The target, an ABC transporter ATP-binding protein from Lactobacillaceae: MGLTHFLNQRYGTLSGGQRRRVDITRALITDPDILFLDEPTTGLDLQTRLVIWNLLQKLQKEHGLTIFLTTHYLEEAENADQMYILENGKILVSGSATDIKQHYAPTKLVVTTNGHKLQTNYSEKQLTPQKFSFDSLNCSEVITLLHSNQEYIINFSYTPGSINDAFVKITGKELQ

The starting design, a 67-residue minibinder: GEAFVLAFYFNKKIFLKDEDGEFDEEKQEELYKELDEFFEENNIFKDPKSRKEFLKAVAEVIKELLQ

Computed backbone of the complex, before any changes:
């Protein structure tokens, strides 16, 4: 039994999701406790990334496997139990993905109106003459706001913040 | 600057503790060594001294998380 049995692979030069799945499966033959992956889905299309990701999550849950990964695809850290955002060799922030999103990427309501101002006691940010945003409203508060203003509303979106949103706020940068 | 993300998806089993539920220093040192080798083999920190300093910080946070 070893602490790690890892396929040491730079996935950025690989093609094909089937090859990537075979490589991950081969690493599991030694029955590791921890799987280390350096950029495991780089160079794959979205659908193939989802397949690889679902495989990794299944392995983590069913085989008692801890997964440590590096990534520039922030969605791969979206539900991490612990994550670290690094820049120039320094840890900028650490915590669970949930905690980081709560502090840096609150859920956002954006309401588009017919030009009428919204009647609300909630703190709003006006994006355009017709668009207003609200941070951190729960579902009940959103429903109340929308109901009270329904005559004026053309459209709305209620979007949970992402790790990417948090990353941009923390670093001031977008990953490529 | 170069930025990227390290992410951990833990199995809820306690793999850094001994049979009595105490942190096992030998297992923790193994994890630290494996992280160091992983970063070195994959060129995840160019300066070896800086790599070791950040590995110590990361390992300490992992230890606190798994208490």
């Amino acid at each position: 039994m070893g602490l790690t049995h890892f396929l040491n692979q730079r996935y950025g030069t690989l093609s094909g999701g089937q090859r990537r799945r075979v490589d991950i499966t081969r690493a599991l033959i030694t029955d590791p406790d921890i799987l280390f992956l350096d950029e495991p889905t780089t160079g794959l299309d979205l659908q193939t990334r989802l397949v690889i990701w679902n495989l990794l999550q299944k392995l983590q849950k069913e085989h008692g496997l801890t997964i440590f990964l590096t990534t520039h695809y922030l969605e791969e850290a979206e539900n991490a139990d612990q994550m670290y955002i690094l820049e120039n060799g320094k840890i900028l922030v650490s915590g669970s993905a949930t905690d980081i999103k709560q502090h840096y990427a609150p859920t956002k309501l954006v309401v588009t109106t017919n030009g009428h101002k919204l009647q609300t006691n909630y703190s709003e940010k006006q994006l355009t003459p017709q668009k207003f945003s609200f941070d951190s409203l729960n579902c009940s508060e959103v429903i109340t706001l929308l109901h009270s203003n329904q005559e004026y509303i053309i459209n709305f979106s209620y979007t949970p913040g992402s790790i990417n949103d948090a990353f941009v706020k923390i670093t001031g940068k977008e990953l490529q | 600057g170069e930025a990227f993300v390290l992410a951990f998806y833990f199995n809820k089993k306690i793999f850094l503790k001994d049979e009595d539920g105490e942190f096992d220093e030998e297992k923790q040192e193994e994890l630290y060594k494996e992280l160091d080798e992983f970063f070195e083999e994959n060129n995840i920190f160019k300066d070896p001294k800086s790599r070791k300093e950040f590995l110590k910080a990361v390992a300490e946070v992992i230890k606190e998380l798994l208490q």

The binder's strand, residues 3–9, pairs with two target strands, around Ile67–Thr71 and Asp81–Leu86. Its helices cover a largely hydrophobic face that includes target Phe36, Phe68 and Tyr84. All structures and binding effects here are computed predictions, not measurements.

Each variant is built on the best design so far, called the reference. Residues belong to the binder unless marked as the target's.

## Variant 1

Q: Suppose someone swaps in p.Ala3Tyr + p.Phe4Arg + p.Leu65Lys. Is that an upgrade for binding?

A: Yes, a predicted upgrade, and this becomes the reference. Tyr3 hydrogen-bonds to target Glu87 and reaches target Thr171. Arg4 trades packing against target His72 for a salt bridge with target Asp38, while Lys65 loses leucine's contact with target Gln82. The new polar pairings plausibly help, though no mutation is tested alone.

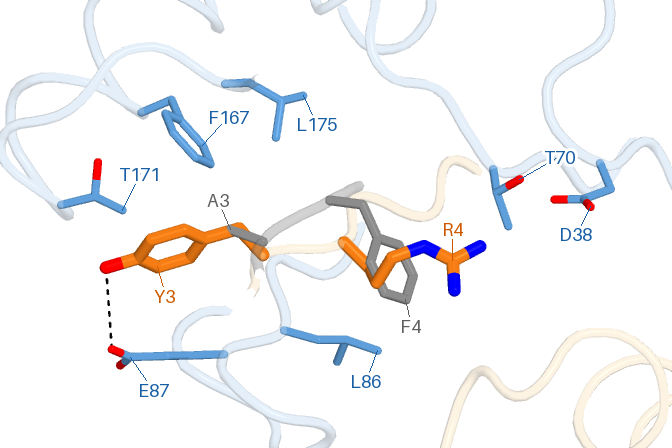
Mutations p.Ala3Tyr + p.Phe4Arg near target Asp38, Glu87 and Thr171, with old side chains gray, new ones orange and target residues blue. In every panel, a dashed line is a polar contact in that particular model; only those that persist from model to model count as bonds in the text.

## Variant 2

Q: How does p.Phe15Val + p.Asn42His bind compared with the reference?

A: About equally in the model, so the reference stays. Val15 loses phenylalanine's contacts with target Asp33 and Ile34, while His42 adds a hydrogen bond to target Asp38. The two effects may cancel.

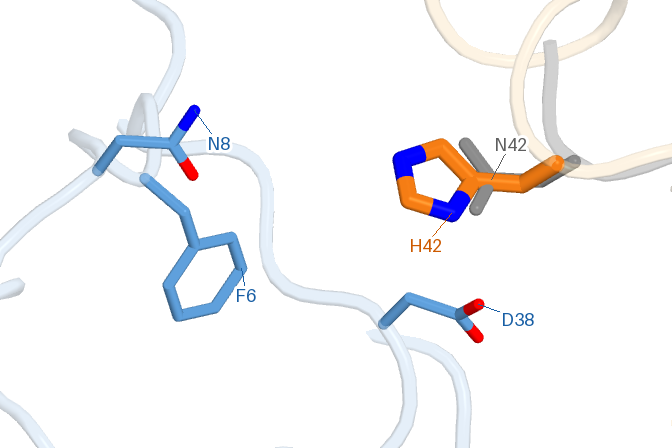
Mutation p.Asn42His beside target Phe6, Asn8 and Asp38.

## Variant 3

Q: Is the effect of p.Leu6Ser + p.Phe54Ile + p.Val58Tyr on affinity positive, negative or null?

A: Predicted negative. Leu6 lies against target Thr70, Tyr84 and Leu86; small, polar serine keeps the strand pairing but packs only against target Phe68, a likely cost. Ile54 retains the old contacts, and position 58 moves from target Tyr84 to target Ile34.

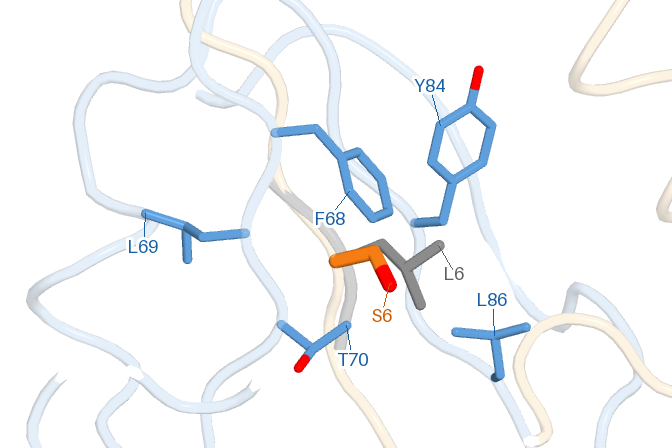
Mutation p.Leu6Ser among target Phe68, Thr70, Tyr84 and Leu86.

## Variant 4

Q: Would swapping in p.Val5Glu upgrade binding?

A: No, it is a large predicted downgrade. Val5 nestles against target Thr71, Leu74, Phe167 and Leu175. The variant cannot be placed reliably, so its contacts are unknown, but burying a charge among such greasy neighbours is probably costly.

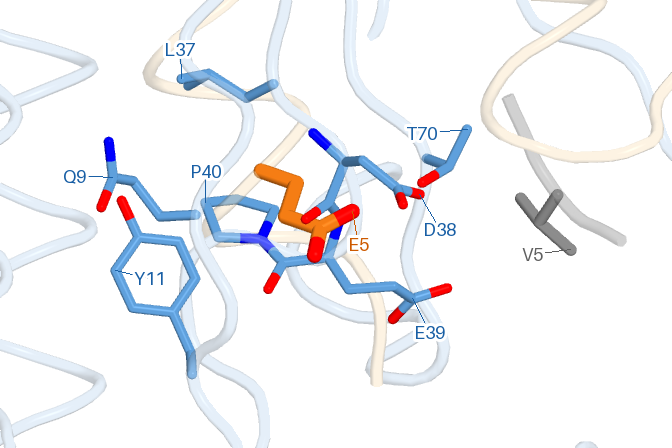
Mutation p.Val5Glu, laid onto the earlier design's pose, with target Leu37, Asp38, Glu39 and Thr70.

## Variant 5

Q: How does binding by p.Tyr9Ile + p.Leu31Gln + p.Ala57His compare with the reference?

A: It is modelled as much the same, and is not kept. Ile9 still touches target Trp53 but loses tyrosine's other side-chain contacts. Gln31 stays against target Ile34, and His57 gains a hydrogen bond to target Tyr84, which may compensate.

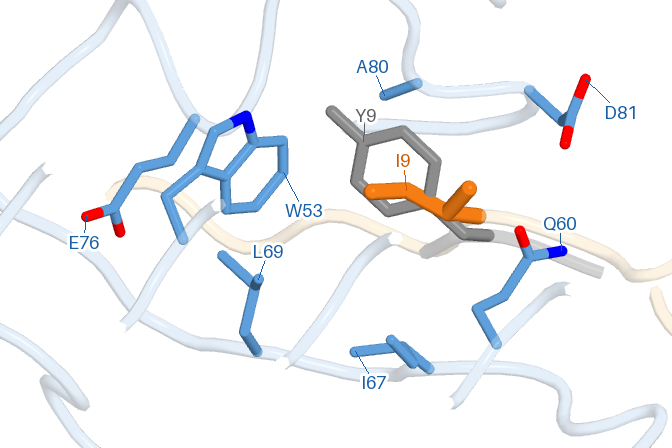
Mutation p.Tyr9Ile near target Trp53, Gln60 and Glu76.

## Variant 6

Q: Is p.Ala7Phe + p.Glu34Gly + p.Phe54Asn positive, negative or null for affinity?

A: Negative, by prediction. Ala7 fits against target Leu69 and Ala77; phenylalanine touches more residues, but the binder shifts and Arg4 loses its salt bridge, suggesting crowding. Gly34 also gives up a hydrogen bond to target Thr4, and Asn54 leaves target Tyr84 and Ile91, so the cost may be shared.

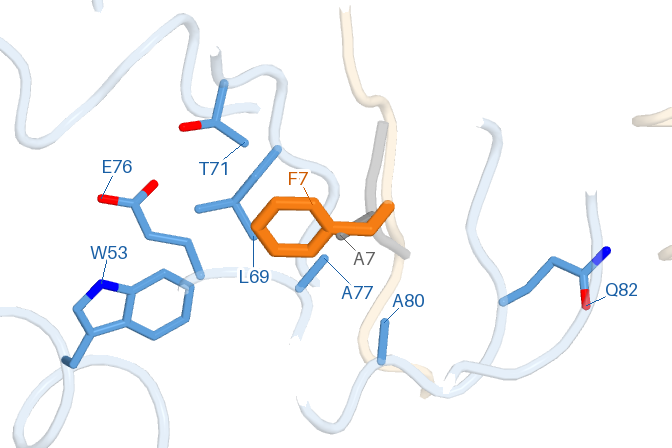
Mutation p.Ala7Phe among target Trp53, Leu69 and Ala77.

## Variant 7

Q: Suppose p.Glu2Thr + p.Asn11Tyr goes in. Is that an upgrade?

A: No, a computed downgrade. Thr2 preserves the backbone bonds to target Asn88. Tyr11 gains contact with target Leu65 but forfeits asparagine's hydrogen bond to the backbone of target Gln60, which may contribute.

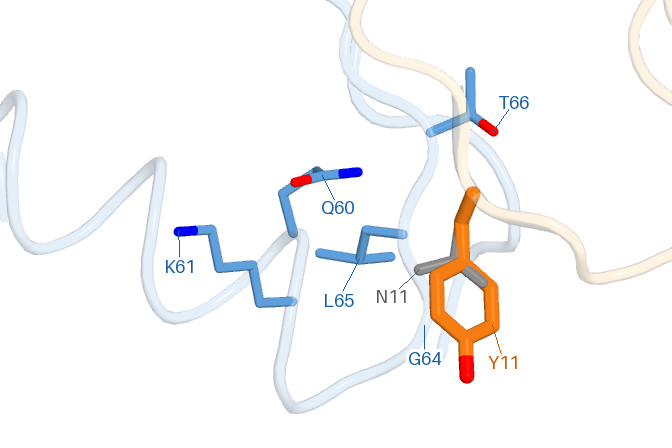
Mutation p.Asn11Tyr beside target Gln60, Gly64 and Leu65.

## Variant 8

Q: How does p.Leu6Val + p.Glu34Phe + p.Ile44Ala bind relative to the reference?

A: More weakly, the model predicts. Shorter Val6 touches target Phe68 but no longer reaches target Thr70 or Leu86, and Arg4's salt bridge disappears. Phe34 exchanges a hydrogen bond to target Thr4 for packing against target Phe6. Ala44 gains a backbone bond to target Gly89, apparently too little to compensate.

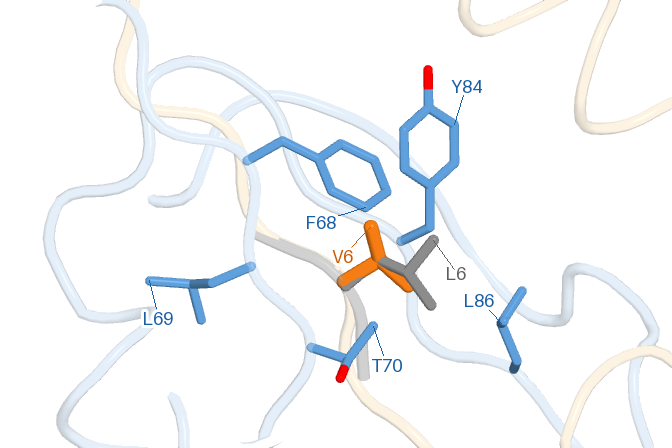
Mutation p.Leu6Val among target Phe68, Thr70, Tyr84 and Leu86.

## Variant 9

Q: Is the effect of p.Val58Phe on affinity positive, negative or null?

A: Strongly positive in the prediction, making this the reference. On the second helix, Val58 rests against target Tyr84, whereas phenylalanine reaches target Phe68. The larger ring probably fills the hydrophobic interface better. The gain comes even though Asn11 loses its hydrogen bond to target Gln60.

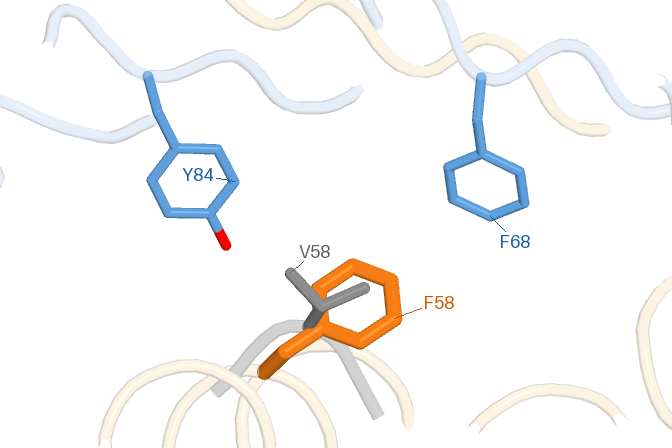
Mutation p.Val58Phe with target Phe68 and Tyr84.

## Variant 10

Q: Would introducing p.Glu2His + p.Ile14Arg upgrade binding?

A: Yes, an upgrade is predicted, and both carry forward. His2 keeps the backbone bonds to target Asn88. In the loop, Ile14 touches only target Gly64; arginine adds a salt bridge with target Asp33 and a hydrogen bond to the backbone of target His63. Lys27 also pairs with that aspartate, so charge matching is a plausible explanation.

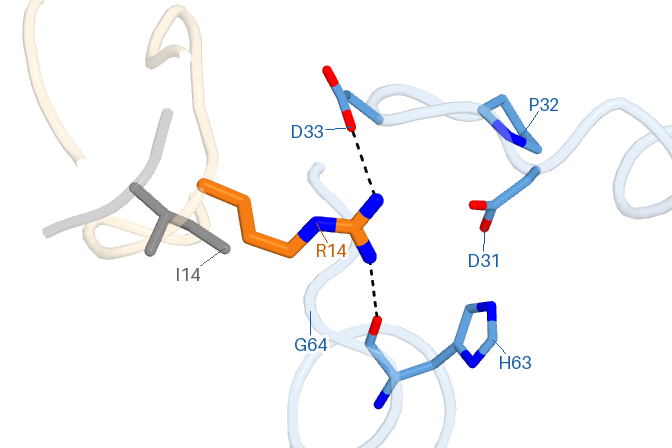
Mutation p.Ile14Arg near target Asp33, His63 and Gly64.

## Variant 11

Q: How does p.Leu35Ile + p.Phe58Met bind compared with the reference?

A: Far more weakly, by prediction. Both positions lose target Phe68: Ile35 keeps only target Phe36, and Met58 turns to target Tyr84. Other binder residues pick up contact with target Phe68, but seemingly cannot replace the original fit.

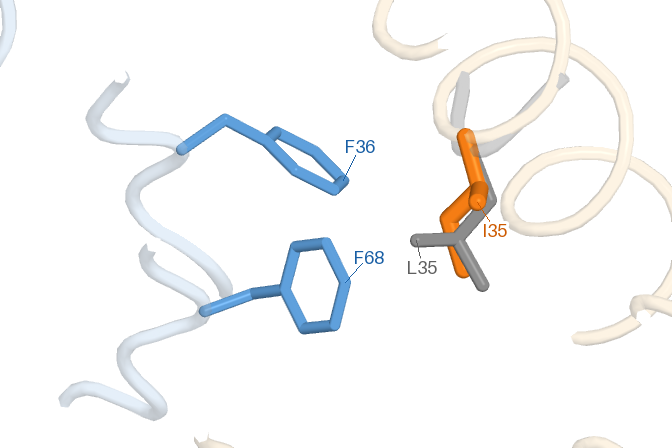
Mutation p.Leu35Ile beside target Phe36 and Phe68.

## Variant 12

Q: Is p.Phe45Val positive, negative or null for affinity?

A: Roughly null in the model, so Phe45 stays. Valine touches target Gly89 instead of target Leu86 and Ile91, while Val5 and Ile44 gain packing. This loop position appears not to need a ring.

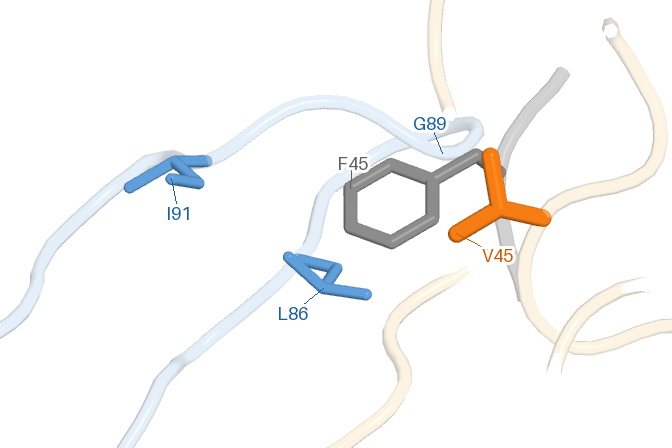
Mutation p.Phe45Val near target Leu86, Gly89 and Ile91.

## Variant 13

Q: Suppose someone substitutes p.Tyr9Ala. Is that an upgrade?

A: No, a predicted downgrade. Tyr9 lies against target Trp53, Gln60, Asn79 and Ala80 and hydrogen-bonds to the backbone of target Glu76. Alanine keeps just the strand pairing and contact with target Gln60. Since isoleucine is tolerated in variant 5, albeit with other mutations, enough bulk to reach target Trp53 may be what matters.

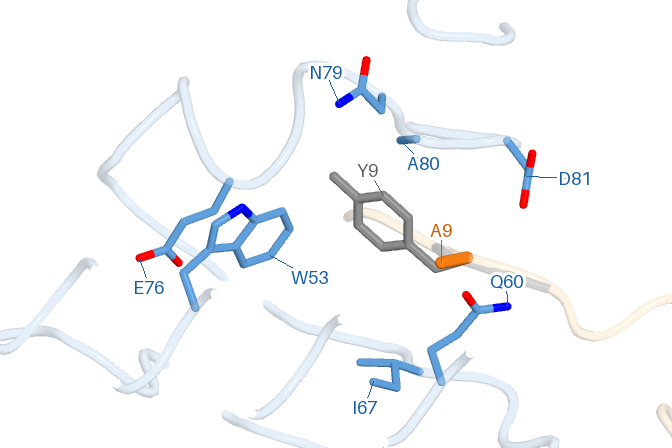
Mutation p.Tyr9Ala among target Trp53, Gln60, Glu76 and Ala80.

## Variant 14

Q: How does binding by p.Phe15Val + p.Phe38Lys + p.Lys65Trp compare with the reference?

A: It is expected to be far weaker. Val15 loses target Thr66 and Phe68. Lys38 keeps target Phe36 but leaves target Leu37, Asp38 and Thr70, and Trp65 drops a hydrogen bond to the backbone of target Asp81. Stripping two rings from the hydrophobic face probably hurts, though the effects cannot be separated.

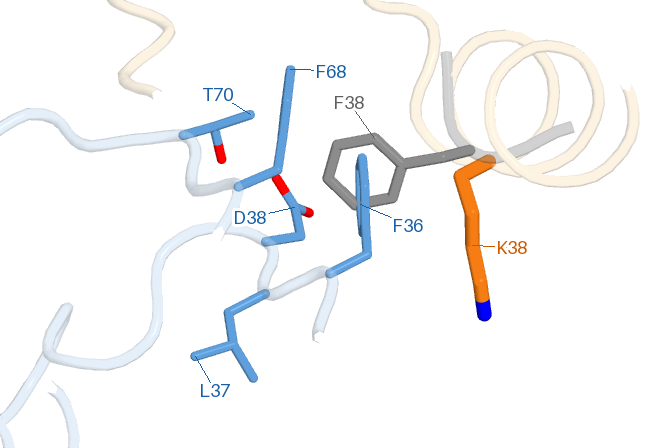
Mutation p.Phe38Lys near target Phe36, Leu37, Asp38 and Thr70.

## Variant 15

Q: Is the effect of p.Arg4Pro + p.Tyr9Phe + p.Phe58His on affinity positive, negative or null?

A: Strongly negative, as computed. Proline, generally ill suited to strands, removes the salt bridge with target Asp38, and His2 loses its bonds to target Asn88. Phe9 packs broadly but lacks the hydroxyl that bonds to target Glu76. His58 leaves target Phe68 for a hydrogen bond to target Tyr84. Any of these could contribute.

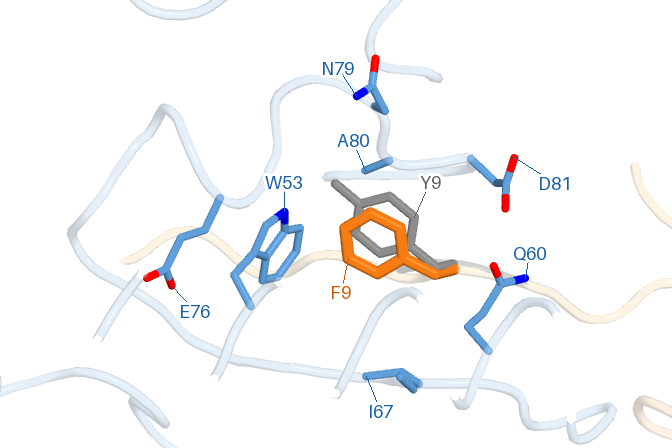
Mutation p.Tyr9Phe among target Trp53, Gln60, Ile67 and Glu76.

## Variant 16

Q: Would swapping in p.Arg4Leu + p.Tyr9Glu + p.Phe45Trp upgrade binding?

A: No, a large downgrade is predicted. No trustworthy complex emerges, so new contacts cannot explain it. Chemically, Leu4 cannot form the salt bridge with target Asp38, Glu9 would bring charge beside target Trp53, and Trp45 would add bulk near target Leu86 and Ile91.

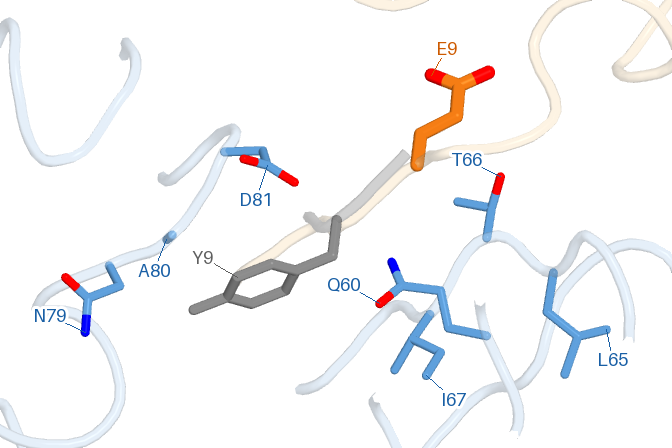
Mutation p.Tyr9Glu near target Gln60, Asn79, Ala80 and Asp81.

## The resulting design

The best design overall is variant 10: GHYRVLAFYFNKKRFLKDEDGEFDEEKQEELYKELDEFFEENNIFKDPKSRKEFLKAFAEVIKEKLQ

It carries p.Glu2His + p.Ala3Tyr + p.Phe4Arg + p.Ile14Arg + p.Val58Phe + p.Leu65Lys. It is predicted to bind far better than the starting design, with a confidently modelled interface.

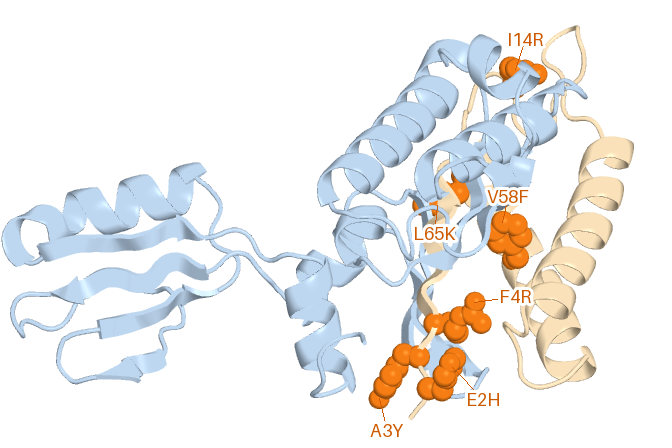
The whole final complex, with the target pale blue, the binder pale orange and side chains that differ from the start as orange spheres.

The predictions favor a binder strand paired with the target on both edges, carrying hydrophobic Val5, full-length Leu6, probably a small residue at 7 and a bulky, uncharged one at 9. Over the target's Phe36 and Phe68 they favor close hydrophobic packing. Phe58 has the clearest support, while Leu35 and Phe38 are implicated only through combined mutations. Around this core, the favored designs place Tyr3 by target Glu87, Arg4 by target Asp38 and Arg14 by target Asp33. Position 45 tolerates a smaller hydrophobic residue.

The predictions argue most directly against glutamate at 5 and alanine at 9. With less certainty, they also discourage shortening Leu6, crowding position 7, losing Arg4's charge and replacing the phenyl rings at 38 and 58.